# Side-chain swaps in a nanobody against a four-helix bundle protein

Target, a four-helix bundle protein: MPFPFEKLDVYHRALSLVDEANKLSLTLKNNVPFSMLDQMNRAALSVPLNISEGCGRWGAKDHIHFFRISRGLVFELVPLIQILQKGGFINSITYQKIYGDLQAIAQMFTGLINSLERKLPVHAT

Starting nanobody, numbered sequentially along the chain: QVQLVESGGGLVQAGGSLRLSCAASGSIVRTNIIGWYRQAPGKERELVAAITSGGSTIYADSVKGRFTISRDNAKNTVYLQMNSLKPEDTAVYYCNFQKPGGVRRRRSGYEYWGKGTPVTVSS

Modelled complex:
Amino acid sequence: MPFPFEKLDVYHRALSLVDEANKLSLTLKNNVPFSMLDQMNRAALSVPLNISEGCGRWGAKDHIHFFRISRGLVFELVPLIQILQKGGFINSITYQKIYGDLQAIAQMFTGLINSLERKLPVHAT
Amino acid sequence: QVQLVESGGGLVQAGGSLRLSCAASGSIVRTNIIGWYRQAPGKERELVAAITSGGSTIYADSVKGRFTISRDNAKNTVYLQMNSLKPEDTAVYYCNFQKPGGVRRRRSGYEYWGKGTPVTVSS
Repeated sequence: MPFPFEKLDVYHRALSLVDEANKLSLTLKNNVPFSMLDQMNRAALSVPLNISEGCGRWGAKDHIHFFRISRGLVFELVPLIQILQKGGFINSITYQKIYGDLQAIAQMFTGLINSLERKLPVHAT
Repeated sequence: QVQLVESGGGLVQAGGSLRLSCAASGSIVRTNIIGWYRQAPGKERELVAAITSGGSTIYADSVKGRFTISRDNAKNTVYLQMNSLKPEDTAVYYCNFQKPGGVRRRRSGYEYWGKGTPVTVSS
């Protein structure tokens, strides 16, 4: 039986994002400081790890919390790739692909968060 | 500490084969991003082949179908099998690996380079 988070499309997209970040860091190694490439890889890896941590917690509020953390890590990657593009280290085709992937993943998290928030009880007091 | 030692280079005729090895200390081979790069005289160092942390492989277009990267975790060793060698493959080949930084503790990662192993492909 698969773990619950393995059923989520966003989890599989997050795994692909890790691979994309790894591949980009490997191609940029000669031209970009290691510290920036490491930050990119670390942020990407944190996305699926936070998805899985949320699914290991009890309750919808914990799921929402970790999905928000995961989405924030996707947002952290945006300025990193914009710095790379502005610096001339990646071309516009590569930039637009990665940006589109980040945007799609962020939208998937937003949808999941909104869905779970609609299921939370409303407290009168 | 991590030490990378490359071996397996040398002189080979066009169409021949070589197997490069990169031996690494500790457990870095299981979790790290590992790559082979090469630098020909007067050219920039370029990526040849790599294994991502998730186990995916990538290859430069110029070597696809001819080179194969692999790893042996029991020996802490990464290999580059180079077949159908061409004179344009002549270069110094370098092993590189990255140890990822701490995901939640904000520890910096590290990278290490080998010293290089020369490969000469004669016509």

All structures and binding outcomes here were predicted by computation, and none came from an assay.

## K99R and S108W

The first variant changed two residues in the binder's CDR3 loop: K99, which grazed target D38, and S108, which grazed target D38 and R42. Predicted affinity turned out about the same as for the starting design, which remained the baseline, the best design so far. R99 only brushed target F34 and D38, and W108 brushed S35 and D38, suggesting that both sat at the interface's edge.

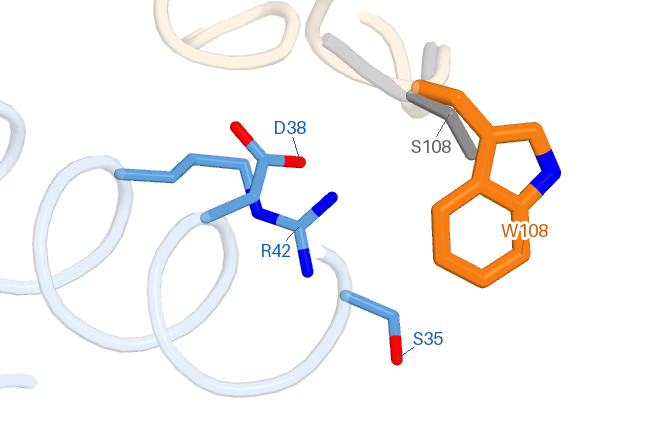
S108W near target S35, D38 and R42, with the old side chain in gray, the new one in orange and target residues in blue. In every panel, a dashed line is a polar contact in that particular model; the discussion ignores those that don't recur across predictions.

## R104W and R106V

In CDR3, R104 lightly touched target N50 and F66, while R106 had no steady contact. With both swaps, the modelled complex seemed far more loosely bound than the baseline. No reliable binding arrangement emerged, and such sparse original contacts did not explain why.

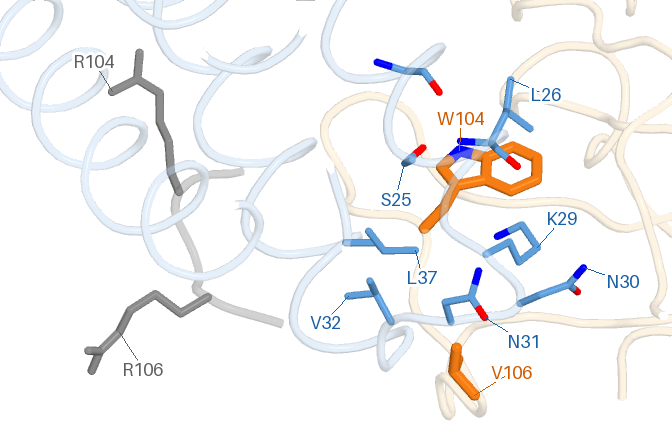
R104W and R106V overlaid on the baseline pose, with target residues including L26, K29 and N30.

## I33D and V103I

Binder I33, in CDR1, rested against target N22 and L26, and V103, in CDR3, against target S46. Once both swaps were made, the predicted interaction was severely undermined, and the variant could not be placed with confidence. A carboxylate beside the nonpolar L26 was a plausible cause, although V103I could not be excluded.

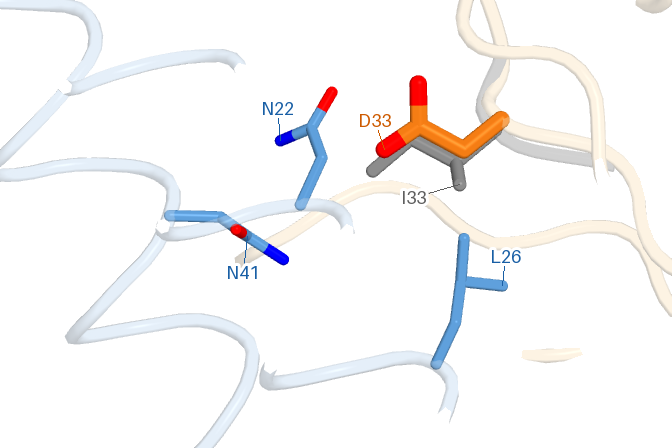
I33D overlaid on the baseline pose, with target N22, L26 and N41.

## T52V

In CDR2, T52 hydrogen-bonded to target D19 and lay against N22. Predicted affinity following this swap fell far below the baseline's, with no dependable binding mode. Valine has nearly the shape of threonine but lacks its hydroxyl, so the bond to D19 was probably important.

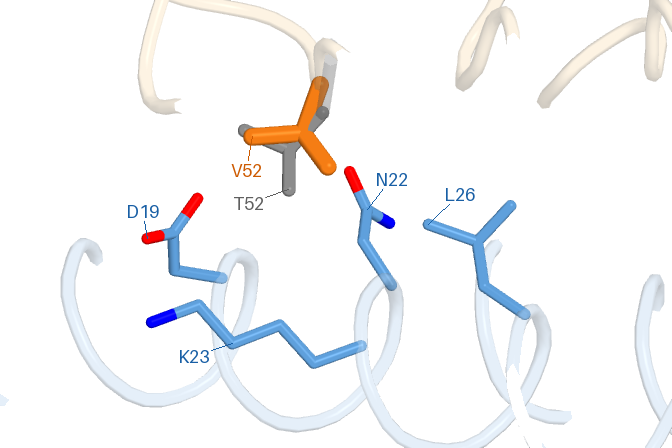
T52V overlaid on the baseline pose, with target D19, N22, K23 and L26.

## I33R and G101H

Binder I33 contacted target N22 and L26, and the backbone of G101, in CDR3, hydrogen-bonded to target D38. With these swaps, the complex was predicted to be much more loosely bound and had no well-defined geometry. Arginine may have been poorly accommodated beside L26, or histidine may have crowded the loop, but the effects could not be separated.

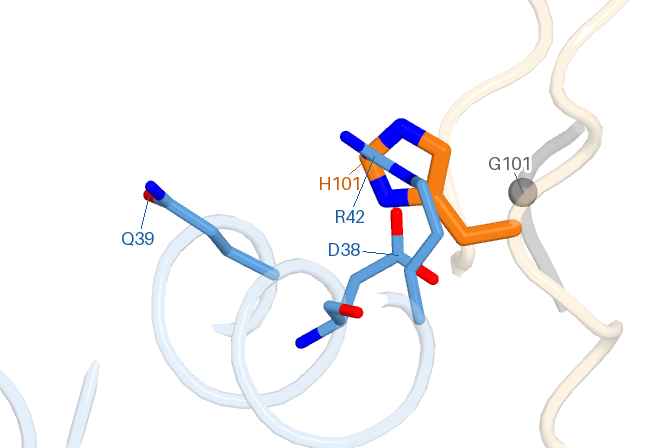
G101H overlaid on the baseline pose, with target D38, Q39 and R42.

## Q98Y

In CDR3, Q98 leaned on target F34. Once it became tyrosine, the predicted interaction was strengthened, and this variant became the baseline. Y98 kept the F34 contact, reached target D38 and hydrogen-bonded to both D38 and N41, while binder T52 gained contact with target K23. Tyrosine probably suited this mixed surface by offering a ring to the phenylalanine and a hydroxyl to the polar residues.

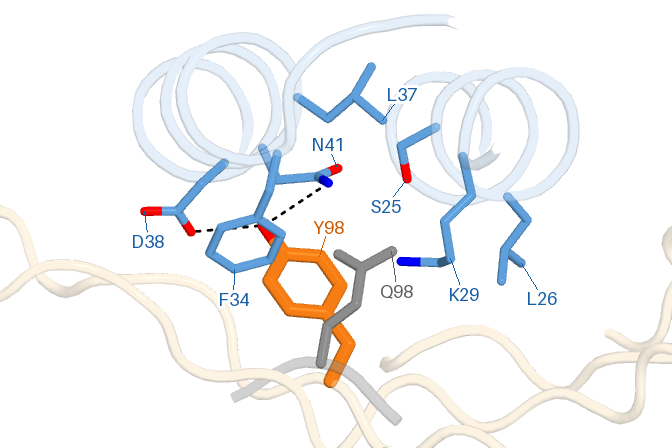
Q98Y among target residues including F34, D38 and N41.

## K99W and E111L

Binder K99 skimmed target D38, whereas E111, also in CDR3, formed a salt bridge with target K29 and contacted F34. Computed affinity following the pair turned out far lower than the baseline's, and no trustworthy complex was obtained. Leucine cannot balance the charge of K29, a likely cost, though the bulky W99 may have contributed.

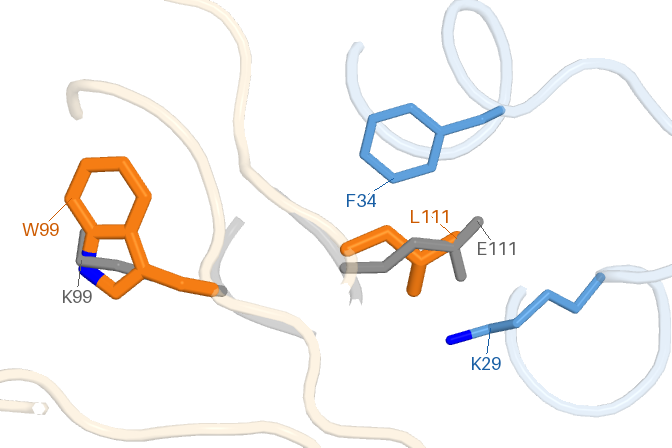
E111L and K99W with target K29 and F34.

## R104I and E111D

In the baseline, binder R104 formed a salt bridge with target E53, and E111 paired with target K29 beside F34. With these swaps, the modelled complex seemed far more loosely bound. I104 had no lasting target contact, while D111 retained both the salt bridge and the F34 contact. The lost E53 pairing was the visible difference, but the shorter aspartate or a change in loop shape could also have been responsible.

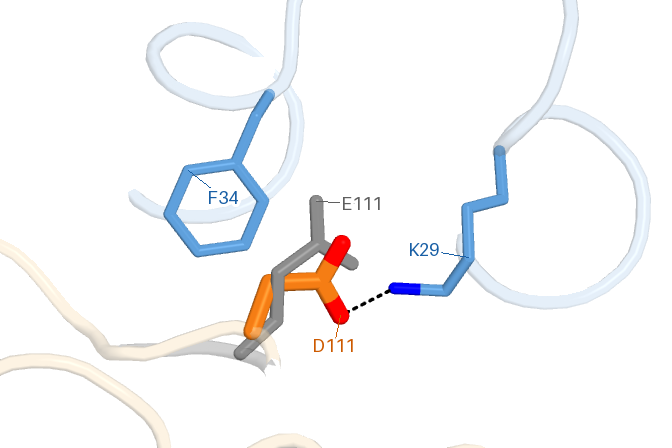
E111D with target K29 and F34.

## I33K

This variant changed only I33, the binder residue lying against target N22 and L26. Once lysine was introduced, the predicted interaction was greatly undermined, leaving no credible placement on the target. Together with the aspartate and arginine variants, this suggested that the site beside L26 tolerated charge poorly.

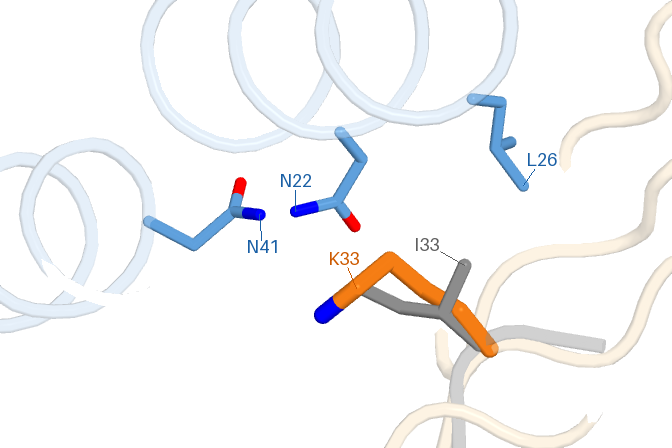
I33K overlaid on the baseline pose, with target N22, L26 and N41.

## S108T and Y110F

In CDR3, S108 made glancing contact with target D38, and Y110 with target F34. Predicted affinity following these swaps was essentially unchanged, and the baseline was retained. T108 brushed target D38 and R42, and F110 still only skimmed F34, consistent with conservative changes at peripheral positions.

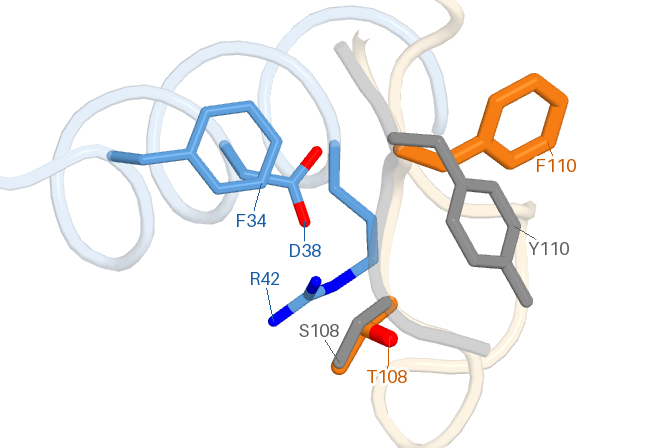
S108T and Y110F with target F34, D38 and R42.

## Y98E and G109P

Binder Y98 lay against target F34 and D38 and hydrogen-bonded to D38 and N41, while the backbone of G109, in CDR3, also bonded to D38. With both swaps, the complex was expected to be far more loosely bound, and its arrangement was uncertain. Either swap could have been responsible: glutamate would bring a like charge near D38, and proline restricts the backbone and has no amide hydrogen to donate.

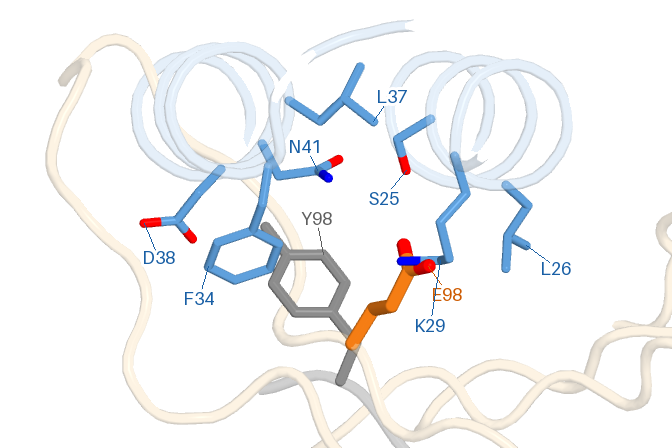
Y98E overlaid on the baseline pose, with target residues including F34, D38 and N41.

## P100Y and V103P

In CDR3, P100 rested on target N41, and V103 on target S46. Once both were replaced, the computed interaction was strengthened, and the pair joined Q98Y in the baseline.

Y100 hydrogen-bonded to target N22 and lay across N41, R42 and L45, whereas P103 only grazed target L49. Binder R105 gained contacts with target R42 and A43, including a backbone hydrogen bond to R42. Binder Y98 lost its bond to target N41, and G101 its bond to D38. The tyrosine's broader coverage may have outweighed these losses, but proline could also have helped by reshaping the loop.

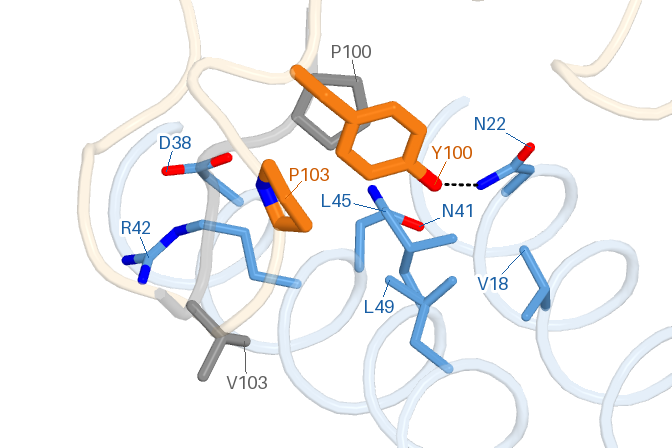
P100Y and V103P among target residues including N22, N41, R42, L45 and L49.

## R104Y and G109M

Binder R104 now hydrogen-bonded to target N50 and paired with E53, and the G109 backbone bonded to target D38. Predicted affinity following these swaps turned out far lower, with no convincing bound arrangement. Position 109 may have needed glycine's small size and flexibility, although the simultaneous arginine replacement left the cause open.

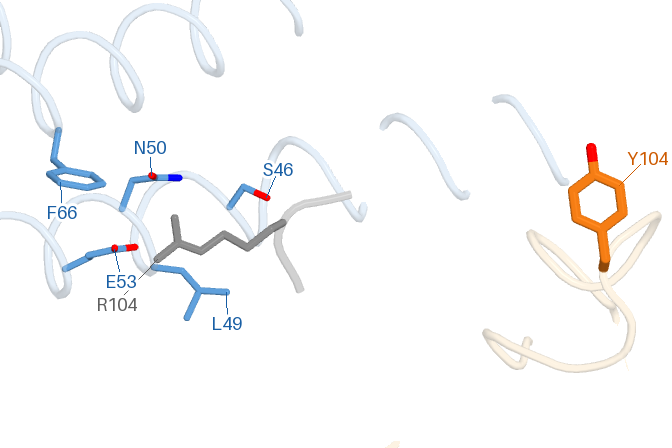
R104Y overlaid on the baseline pose, with target residues including N50, E53 and F66.

## G54M and R104P

In CDR2, G54 made only slight contact with target D19 and N22, while binder R104 engaged target N50 and E53. With these swaps, the modelled complex seemed more tightly bound, and both were carried into the baseline.

M54 settled against target L15, V18 and D19. P104 made no persistent contact, and binder R105 lost its interactions with target R42 and A43. Methionine covering the nonpolar L15 and V18 was a plausible source of the gain, though neither swap was tested alone. The E53 salt bridge was evidently dispensable here, which cautioned against blaming its loss for the earlier declines.

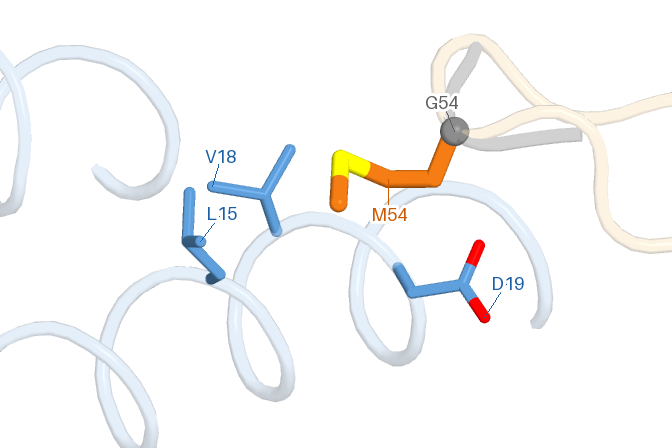
G54M with target L15, V18 and D19.

## Y98Q

This swap restored the original glutamine in place of Y98, which contacted target F34, D38 and N41 and hydrogen-bonded to D38. Once it was made, the predicted interaction was sharply undermined relative to the baseline. Q98 hydrogen-bonded to target K29 instead, and binder G101 regained its bond to D38. However, binder Y100 lost contact with target R42 and L45, and R105 with S46, suggesting that Y98 also held the rest of CDR3 in place.

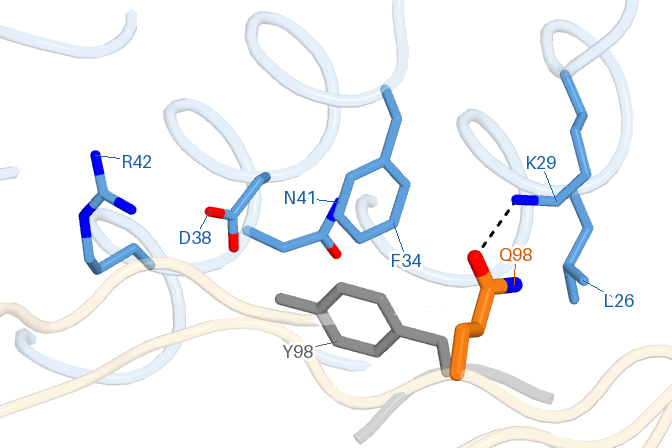
Y98Q among target residues including K29, F34, D38 and N41.

## I33Y

Binder I33 still lay against target N22 and L26. Predicted affinity with tyrosine here turned out lower, a smaller drop than with the charged variants, and the baseline was retained. Y33 kept both contacts and added a hydrogen bond to target N41. However, binder M54 lost contact with target V18, Y100 with R42, and R105 with S46, so the larger ring may have displaced the neighboring loops.

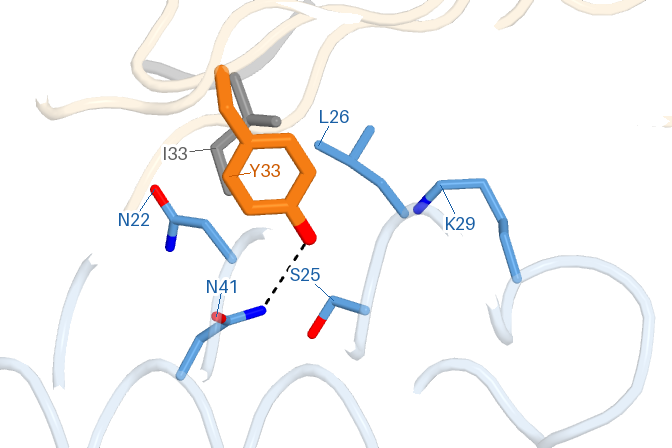
I33Y among target residues including N22, L26 and N41.

## Final design and target preferences

The best design carried G54M, Q98Y, P100Y, V103P and R104P. It was predicted to bind far better than the starting nanobody, with a confidently modelled interface.

Final sequence: QVQLVESGGGLVQAGGSLRLSCAASGSIVRTNIIGWYRQAPGKERELVAAITSMGSTIYADSVKGRFTISRDNAKNTVYLQMNSLKPEDTAVYYCNFYKYGGPPRRRSGYEYWGKGTPVTVSS

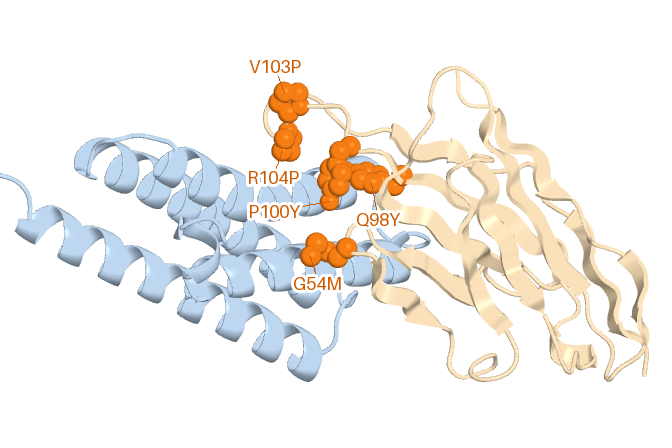
The whole final complex, with the target in pale blue, the binder in pale orange and the side chains that differ from the start as orange spheres.

The predictions favored tyrosine at binder position 98, spanning target F34, D38 and N41, and this was the only gain traced to a single swap. They also favored Y100 across target N41, R42 and L45, and the nonpolar M54 over target L15 and V18, each introduced together with a CDR3 proline.

Around target L26, the favored arrangement was a compact hydrophobic residue at binder position 33, accompanied by L47 and A50. Target D19 appeared to need a hydrogen-bonding side chain at binder position 52, with S56 also bonding to it and S53 bonding to target N22. Target K29 was met by the acidic binder E111 and flanked by Y37, N96 and W113, while the backbone of binder G109 engaged target D38.

The predictions argued against charge or a large ring at binder position 33, removing the hydroxyl at 52, and giving up tyrosine at 98. Keeping G109 and E111 appeared prudent, although they were changed only in paired swaps. Positions 108 and 110 tolerated the swaps tried, with no predicted benefit.